The target is ribosomal RNA small subunit methyltransferase G from Helicobacter pylori.

Target sequence: MNPLLQDYARILLEWNQTHNLSGARNLSELEPQITDALKPLEFVKDFKSCLDIGSGAGLPAIPLALEKPEAQFILLEPRVKRAAFLNYLKSVLPLNNIEIIKKRLEDYQNLLQVDLITSRAVASSSFLIEKSQRFLKDKGYFLFYKGEQLKNEIAYKTTECFMHQKRVYFYKSKESLC

Starting minibinder, 75 residues: MSRREMLRERLKELFKKLRDLLKKAKDTGDNDEKSETQHQMADTLDEMFAIIKELGDKEALRIAKGYFMKLFALN

Modelled complex:
Amino acid sequence: MNPLLQDYARILLEWNQTHNLSGARNLSELEPQITDALKPLEFVKDFKSCLDIGSGAGLPAIPLALEKPEAQFILLEPRVKRAAFLNYLKSVLPLNNIEIIKKRLEDYQNLLQVDLITSRAVASSSFLIEKSQRFLKDKGYFLFYKGEQLKNEIAYKTTECFMHQKRVYFYKSKESLC
Amino acid sequence: MSRREMLRERLKELFKKLRDLLKKAKDTGDNDEKSETQHQMADTLDEMFAIIKELGDKEALRIAKGYFMKLFALN
């Protein structure tokens, strides 16, 4: 794991000792979650801008932002303590390419559109697409970190699903919504 | 007054504000007041961390981090 990802992991584990930000209690539990966050970089099209919905403790957005410093990331996180943790990360890591916005998706407004919309949030894929598609460029993609429950959330094509262990990376173009 | 001097004075004000907010958050029994106080603490810390990053002040960073961890300890 590169040194910046190790720094992120160390900080997150430190906070997890007093709060359950990510559910991981040690590095052996957290490393797979960082690997999971980064796995889509093996198959996604190049992107220069990303909106991450429900960023939480920074998975998947922080590992992605550290690996793609040339891309710009907007992190939506409405919960006060979690948004403050993300701003703390920005203050101590080279994360000049992130902006944290303390709003729910439903309250988010922006005239600019992005190349990629990511989420690992528990909200359904259909809800996420419905509420966020206006922020996605016409040739942009959704990338949702899901599991077996995806079949209960939305109709999907097998070509839109990338599997790894129990994870389903749901990668869907905006153009396919027509 | 230089920009660095202005930032250090602002940082002193923010540390005092944060200390007062932490005391208020610990002493209040009202859930709405507690929630608003934690919002104010988070906003205060966000400004403090931005200033500390610009100043490169490692000591201030360590102290502000201590208050930040106390924010997470509040219910």
């Amino acid at each position: 794991m590169n040194p910046l990802l190790q720094d992120y992991a160390r900080i997150l584990l430190e906070w997890n000792q007093t709060h359950n930000l990510s559910g991981a209690r040690n590095l052996s539990e957290l490393e797979p979650q960082i690997t999971d966050a980064l796995k889509p970089l093996e198959f996604v099209k190049d992107f220069k801008s990303c909106l991450d919905i429900g960023s939480g403790a920074g998975l998947p957005a922080i590992p992605l932002a550290l690996e793609k410093p040339e891309a710009q990331f907007i992190l939506l996180e409405p919960r006060v303590k979690r948004a403050a943790f993300l701003n703390y990360l920005k203050s101590v890591l080279p994360l000049n390419n992130i902006e944290i916005i303390k709003k729910r998706l439903e309250d988010y407004q922006n005239l600019l559109q992005v190349d990629l919309i990511t989420s690992r949030a528990v909200a359904s894929s259909s809800f996420l697409i419905e509420k966020s598609q206006r922020f996605l460029k016409d040739k942009g993609y959704f990338l949702f970190y899901k599991g077996e429950q995806l079949k209960n959330e939305i109709a999907y094509k097998t070509t839109e699903c990338f599997m790894h262990q129990k994870r389903v990376y749901f990668y869907k173009s905006k153009e396919s919504l027509c | 007054m230089s920009r660095r001097e202005m930032l250090r004075e602002r940082l002193k004000e923010l540390f005092k504000k944060l200390r007062d907010l932490l005391k208020k958050a610990k002493d209040t029994g009202d859930n709405d007041e507690k929630s608003e106080t934690q919002h104010q603490m988070a906003d205060t810390l966000d400004e403090m961390f931005a200033i500390i990053k610009e100043l490169g002040d490692k000591e201030a960073l360590r102290i502000a981090k201590g208050y930040f961890m106390k924010l997470f300890a509040l219910n």

All the structures and binding outcomes here come from prediction, and none has been measured.

## Round 1: F68V/F72Q

For the F68V/F72Q variant, predicted binding is about the same as for the starting design, which remains the parent. Both changes sit on binder helix 3. F68 lies against target W15, A84, F85 and Y88, whereas the smaller valine reaches only W15 and A84. Q72 gives up target L21 but still touches W15, H19 and K81, and adds hydrogen bonds to W15 and the K81 backbone. Those bonds, along with new contacts from binder helix 2, may offset the lost packing.

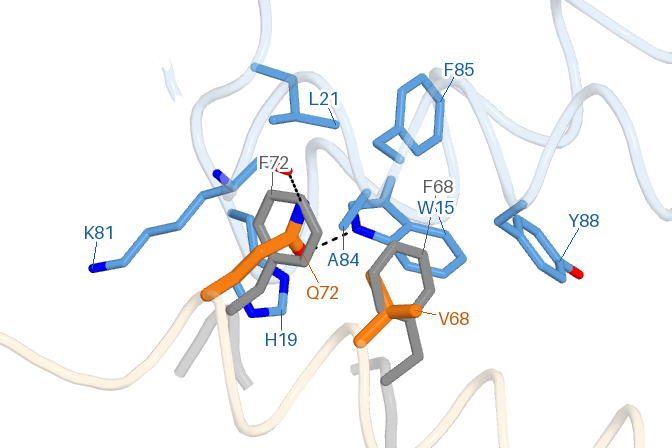
F68V/F72Q, with old side chains in gray, new ones in orange, and target W15, H19, L21, K81, A84, F85 and Y88 in blue. Throughout, dashed lines are the polar contacts of just the one model drawn; the text counts only contacts that most of the models share.

## Round 2: L71W/F72L

Owing to L71W/F72L, the modelled complex strengthens greatly, and this variant becomes the parent. On helix 3, L71 offers only a backbone hydrogen bond to target K81. Tryptophan keeps that bond and spreads its ring over target V80, K81 and A84. L72 retains target W15, H19 and K81 but loses L21. The extra surface covered by W71 is the likeliest source of the gain, though the two changes are not tested separately.

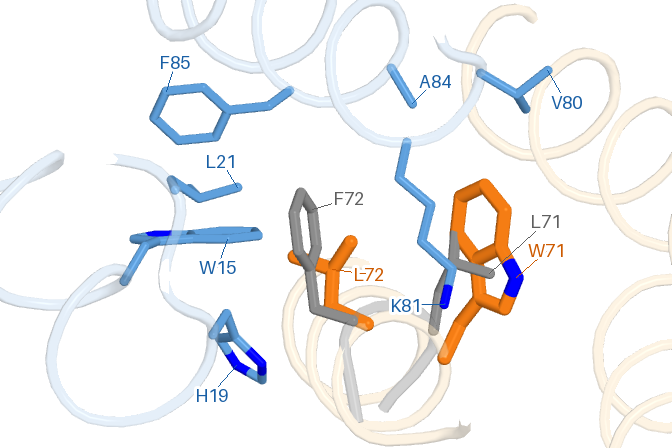
L71W/F72L beside target W15, H19, L21, V80, K81, A84 and F85.

## Round 3: K65M/L72H

The computed verdict on K65M/L72H is a severely impaired binder, so the parent stays. There, K65 on helix 3 forms a salt bridge with target E14 and rests against W15 and Y88, while L72 meets target W15, H19 and K81. The variant cannot be placed reliably on the target, so its contacts are unknown. Methionine removes the charge and histidine makes a hydrophobic position more polar, and either could contribute.

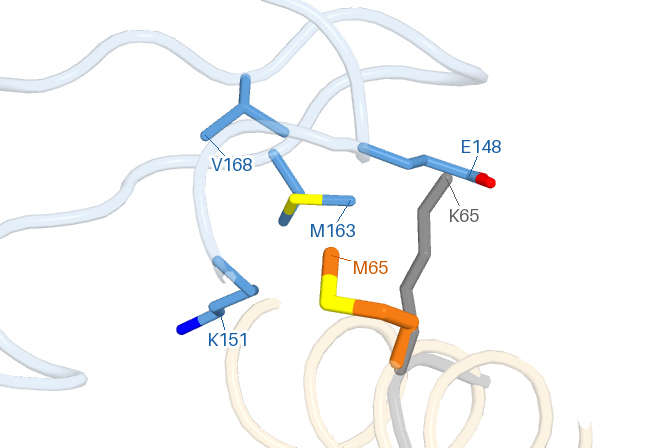
K65M, with the parent overlaid on the new pose, and target E148, K151, M163 and V168.

## Round 4: M6E/F68L

With M6E/F68L, predicted binding improves, and both changes carry forward. Position 6, on binder helix 1, has no consistent contact with the target as either residue. L68 keeps target W15, A84 and Y88 while letting go of F85, and binder A42 picks up target K102. Leucine may fit this hydrophobic patch more comfortably than a rigid ring while still reaching Y88, which valine misses in round 1. An indirect contribution from E6 remains possible.

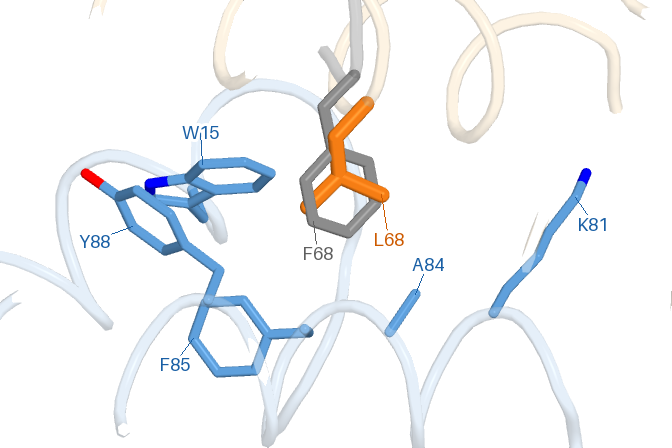
F68L among target W15, K81, A84, F85 and Y88.

## Round 5: D43Q/L61V

D43Q/L61V, applied to the parent, yields a far looser binder in the prediction and is dropped. D43 on helix 2 pairs with the positive charge of target K102, but neutral glutamine finds no lasting partner. L61 on helix 3 sits against target Y88 and V92, which the shorter valine only grazes. The contacts of binder E33 with target R79 and V80 also go. Losing a salt bridge and hydrophobic packing together plausibly explains the size of the drop.

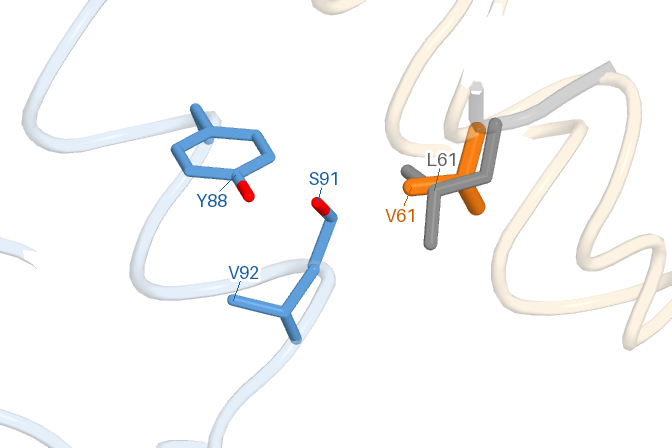
L61V next to target Y88, S91 and V92.

## Round 6: E33Y/N75E

For the E33Y/N75E variant, the interface is predicted to be slightly weaker, and the parent is kept. Both positions lie in binder loops. E33 touches target R79 and hydrogen bonds to the V80 backbone, and tyrosine does neither. At the binder's C-terminus, E75 turns a marginal contact with target K81 into packing and a salt bridge. A charge pair at a chain end may be too mobile to repay what is lost at position 33.

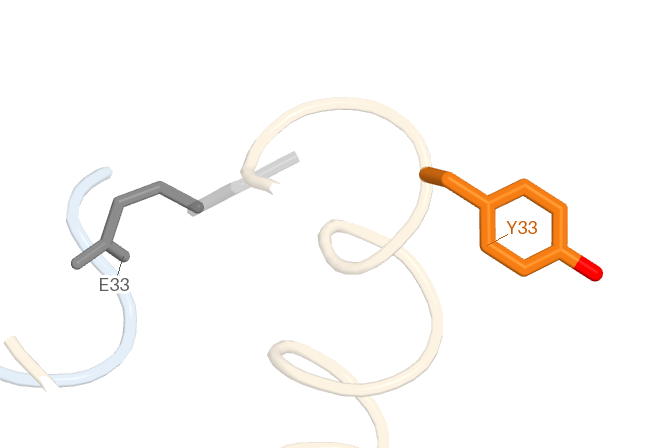
E33Y, with the parent overlaid on the new pose and no target residue near enough to draw.

## Round 7: K53Y/L61V

Owing to K53Y/L61V, the modelled complex weakens sharply, so neither change is kept. K53 on helix 2 lies along target S91 and hydrogen bonds to N96 and the K90 backbone. Tyrosine preserves only the N96 bond. V61 again makes just glancing contact with target Y88 and V92. Two large losses now share L61V, which suggests that leucine's extra reach matters, although the accompanying change removes contacts each time too.

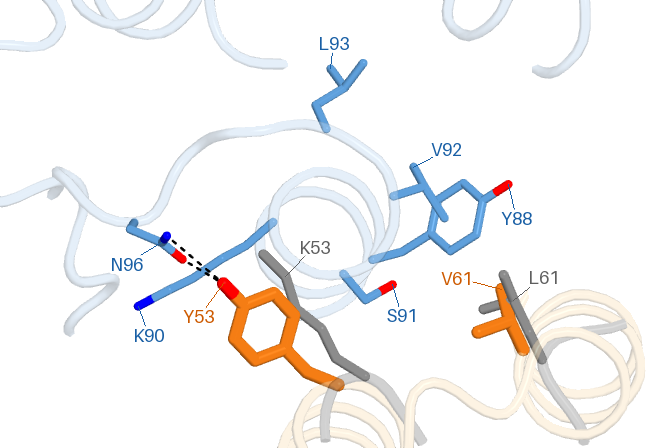
K53Y/L61V with target Y88, K90, S91, V92, L93 and N96.

## Round 8: A42W/W71Q

For A42W/W71Q, the predicted verdict is a much poorer binder, and the parent stands. A42 on helix 2 fits against target V80 and K102, and binder W71 also leans on V80. No dependable bound arrangement emerges for the variant. Tryptophan may be too bulky for the alanine's space, and glutamine lacks the broad ring that covers target V80, K81 and A84, but both explanations are inferred from the parent alone.

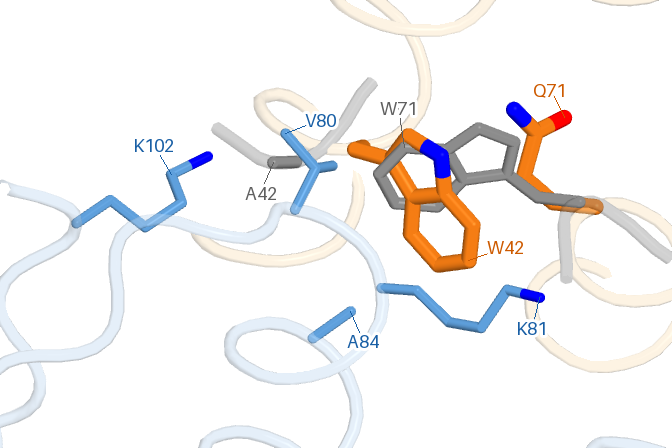
A42W/W71Q with target V80, K81, A84 and K102.

## Round 9: Q38Y/W71I

With Q38Y/W71I, computed binding weakens, and the pair is set aside. Q38 on helix 2 only brushes target V80 and K81, and tyrosine makes firmer contact with K81. I71, however, loses the packing on target V80 and A84 and the backbone hydrogen bond, leaving a faint touch on K81. Binder E33 also disengages. A ring at position 38 apparently does not make up for these losses.

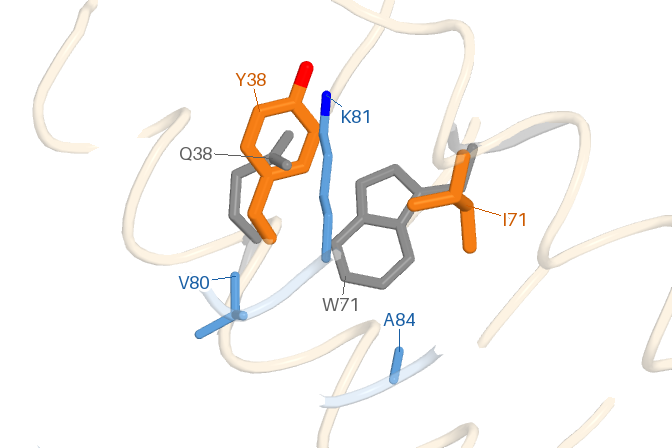
Q38Y/W71I near target V80, K81 and A84.

## Round 10: W71L/L72M

W71L/L72M yields a binder predicted to be about equivalent to the parent, which stays in place. L71 hardly reaches target K81 and gives up V80 and A84. M72 keeps target W15 and H19 and trades K81 for L21. Flexible methionine may compensate, but the contacts do not really explain why losing so much packing costs so little. This qualifies round 2, since W71 is evidently replaceable in at least one combination.

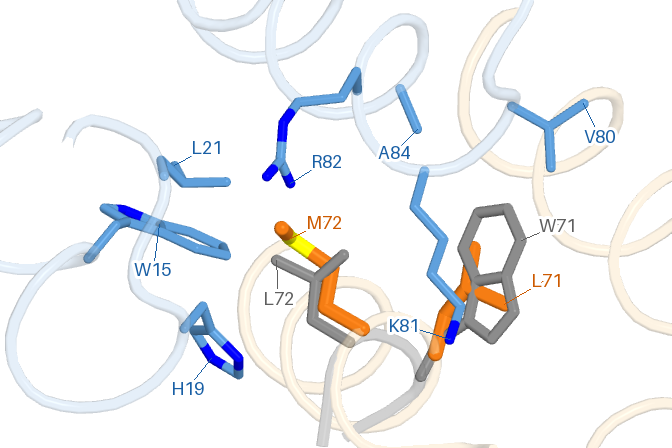
W71L/L72M alongside target W15, H19, L21, V80, K81, R82 and A84.

## Round 11: A42M/L61V

For the A42M/L61V variant, the modelled interface binds far worse, and the parent is retained. M42 touches target V80 and K102 just as alanine does, while V61 once more falls short of packing properly on target Y88 and V92. The salt bridge from binder D43 to target K102 also disappears, although binder H39 gains a hydrogen bond to that lysine. L61V is the common thread with rounds 5 and 7 and thus the main suspect, but methionine could also be disturbing its neighbours.

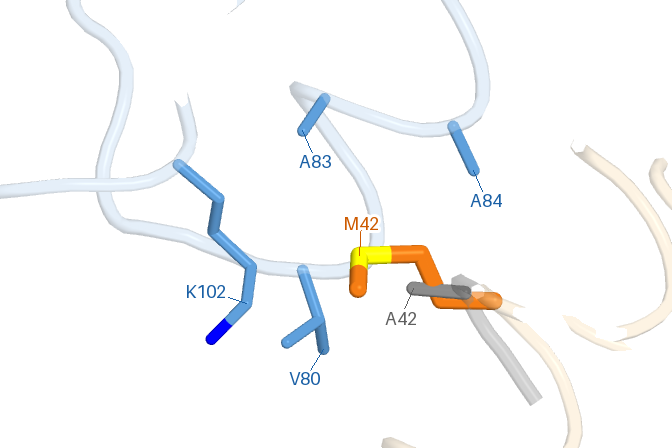
A42M beside target V80, A83, A84 and K102.

## Round 12: W71L/L72I

Owing to W71L/L72I, the complex is expected to weaken slightly, so the parent is unchanged. L71 only skims target K81 and A84, and I72 contacts target W15, H19 and L21. The variant differs from that of round 10 only at position 72, where isoleucine and methionine have the same partners. The small difference may reflect shape, since a side chain branched close to the backbone has less freedom to settle against the target.

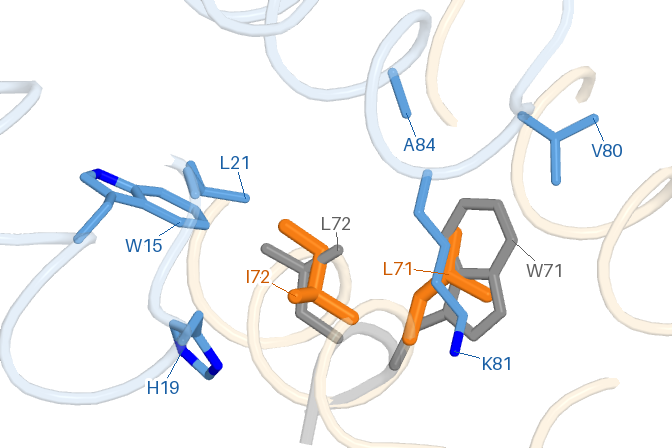
W71L/L72I with target W15, H19, L21, V80, K81 and A84.

## Round 13: L61F/W71Y

The prediction for L61F/W71Y is an impaired binder, and it is not carried forward. F61 keeps leucine's partners, target Y88 and V92. Y71 still covers target K81 and A84 but loses V80 and the backbone hydrogen bond to K81, and binder A42 slips off target K102. The visible losses point toward position 71, though a poorer fit of the larger residue at 61 cannot be excluded.

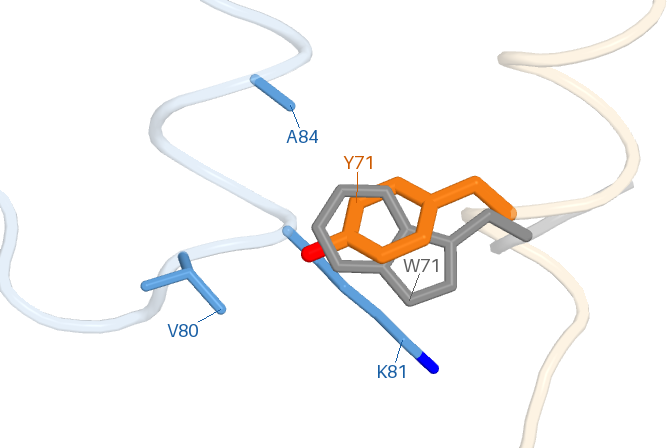
W71Y next to target V80, K81 and A84.

## Round 14: K53W/W71F

With K53W/W71F, predicted binding declines, and the parent remains. W53 lies against target S91, V92 and L93 but makes neither of lysine's hydrogen bonds to K90 and N96. F71 preserves the packing on target V80, K81 and A84, and the backbone hydrogen bond to K81 now comes from binder L72. Since that patch is largely intact, a reasonable reading is that hydrophobic bulk at 53 is a poor trade for lysine's polar contacts. The smaller ring at 71 may cost something too.

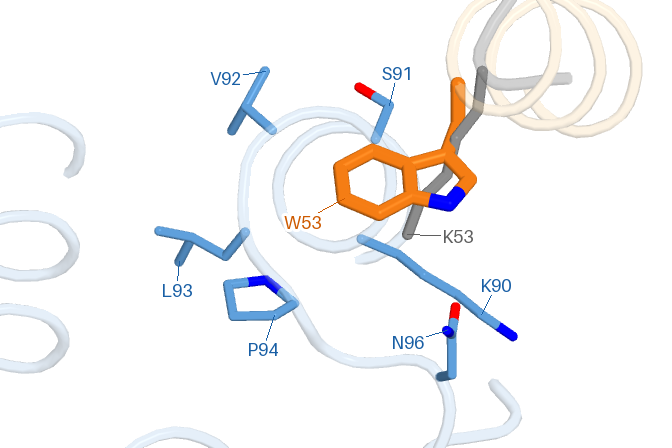
K53W among target K90, S91, V92, L93, P94 and N96.

## Round 15: D46E/L72R

D46E/L72R, applied to the parent, gives a much looser predicted binder and is discarded. In the parent, D46 on helix 2 touches and hydrogen bonds to target N87 and forms a salt bridge with K102. The variant's placement is too uncertain to read contacts from. Arginine at 72 would bring a positive charge close to target K81 in an otherwise largely hydrophobic site, and the longer glutamate might misalign the polar contacts at 46.

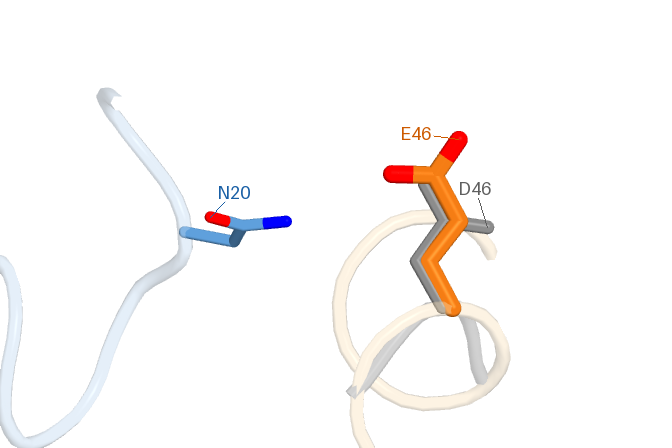
D46E, with the parent overlaid on the new pose, and target N20.

## Round 16: Q38H/A42G

For the Q38H/A42G variant, the computed interface binds about as well as before, and the parent is kept. H38, like glutamine, sits at the fringe of target V80 and K81. G42 loses alanine's contact with target V80 and scarcely meets K102. The methyl group at 42 therefore seems to contribute little, and position 38 looks peripheral.

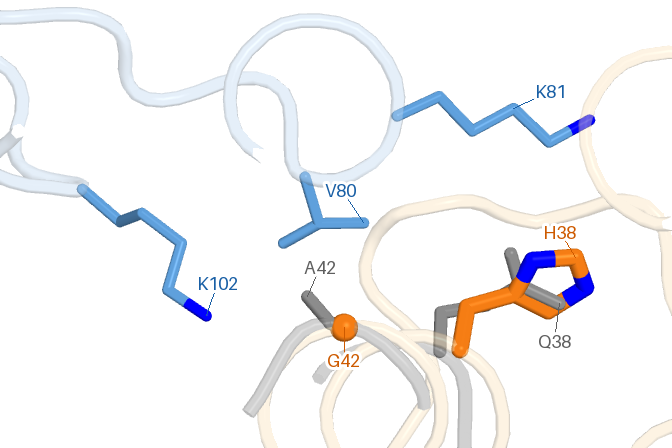
Q38H/A42G near target V80, K81 and K102.

## Round 17: K65A/W71V

Owing to K65A/W71V, the predicted complex becomes far weaker, and both changes are rejected. A65 still touches target W15 and Y88 but cannot pair with E14. V71 retains only a trace of contact with target K81, and binder E33 and A42 lose contacts as well. Helix 3 thus gives up a charge pair and a packing patch at once. As in round 3, removing K65 accompanies a large loss, without its share being isolated.

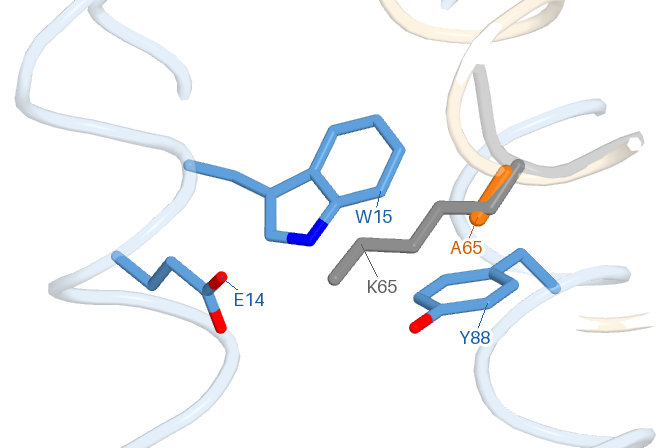
K65A with target E14, W15 and Y88.

## Round 18: D46A/L72F

The computed verdict on D46A/L72F is an improved binder, which becomes the parent. F72, the residue found in the starting design, adds target L21 to the W15, H19 and K81 contacts, now with binder W71 beside it. A46 gives up the hydrogen bond to target N87 and the salt bridge to K102 but still rests on N87, which binder F49 now also reaches. Fuller packing at 72 may drive the gain. It is also possible that aspartate's polar contacts barely repay the cost of stripping water from its charge.

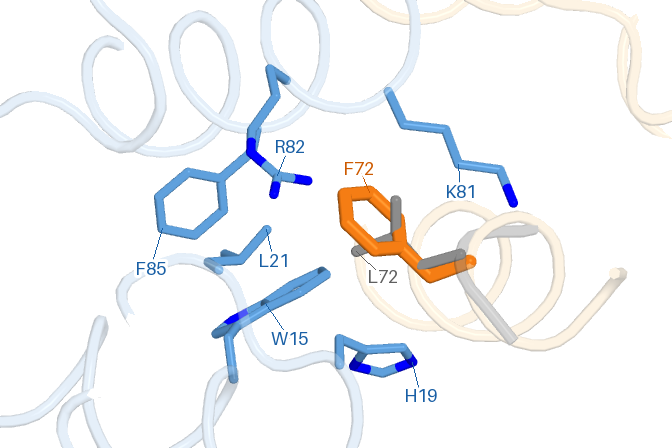
L72F among target W15, H19, L21, K81, R82 and F85.

## The best design and what the target wants

The round 18 variant ranks highest overall and is predicted to bind far better than the start, with a confidently modelled interface. Its net changes are M6E/D46A/F68L/L71W.

Final sequence: MSRREELRERLKELFKKLRDLLKKAKDTGDNDEKSETQHQMADTLAEMFAIIKELGDKEALRIAKGYLMKWFALN

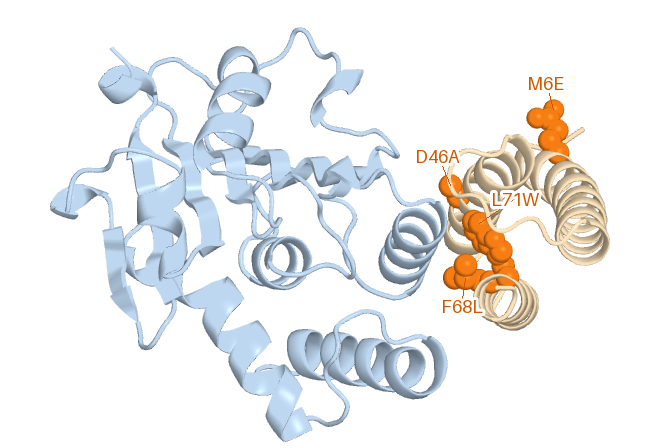
The whole final complex, with the target in pale blue, the binder in pale orange and side chains that differ from the start as orange spheres.

The predictions favor a hydrophobic face on binder helix 3, with each side chain sized for its site. That means leucine at 61 against target Y88 and V92, leucine at 68 against W15, A84 and Y88, tryptophan at 71 across V80, K81 and A84, and phenylalanine at 72 against W15, H19, L21 and K81. There is some latitude, since the L71/M72 pair roughly matches W71/L72, and Q72 is tolerated alongside V68.

Around that face, they favor keeping the binder's charged anchors: K65 for target E14, D43 for target K102, and K53 for target N96 and the backbone near K90. On helix 2, F49 supplies aromatic packing on target N87, Y88 and S91, while small residues suffice at 42 and 46.

The changes to avoid are those that accompany weaker predicted binding: valine at 61, glutamine, valine or isoleucine at 71, histidine or arginine at 72, bulky residues at 42, aromatics at 53, and loss of the charge at 43 or 65. Every round changes two residues, so these preferences are inferences, firmest where a pattern recurs with different partners, as it does for shortening L61.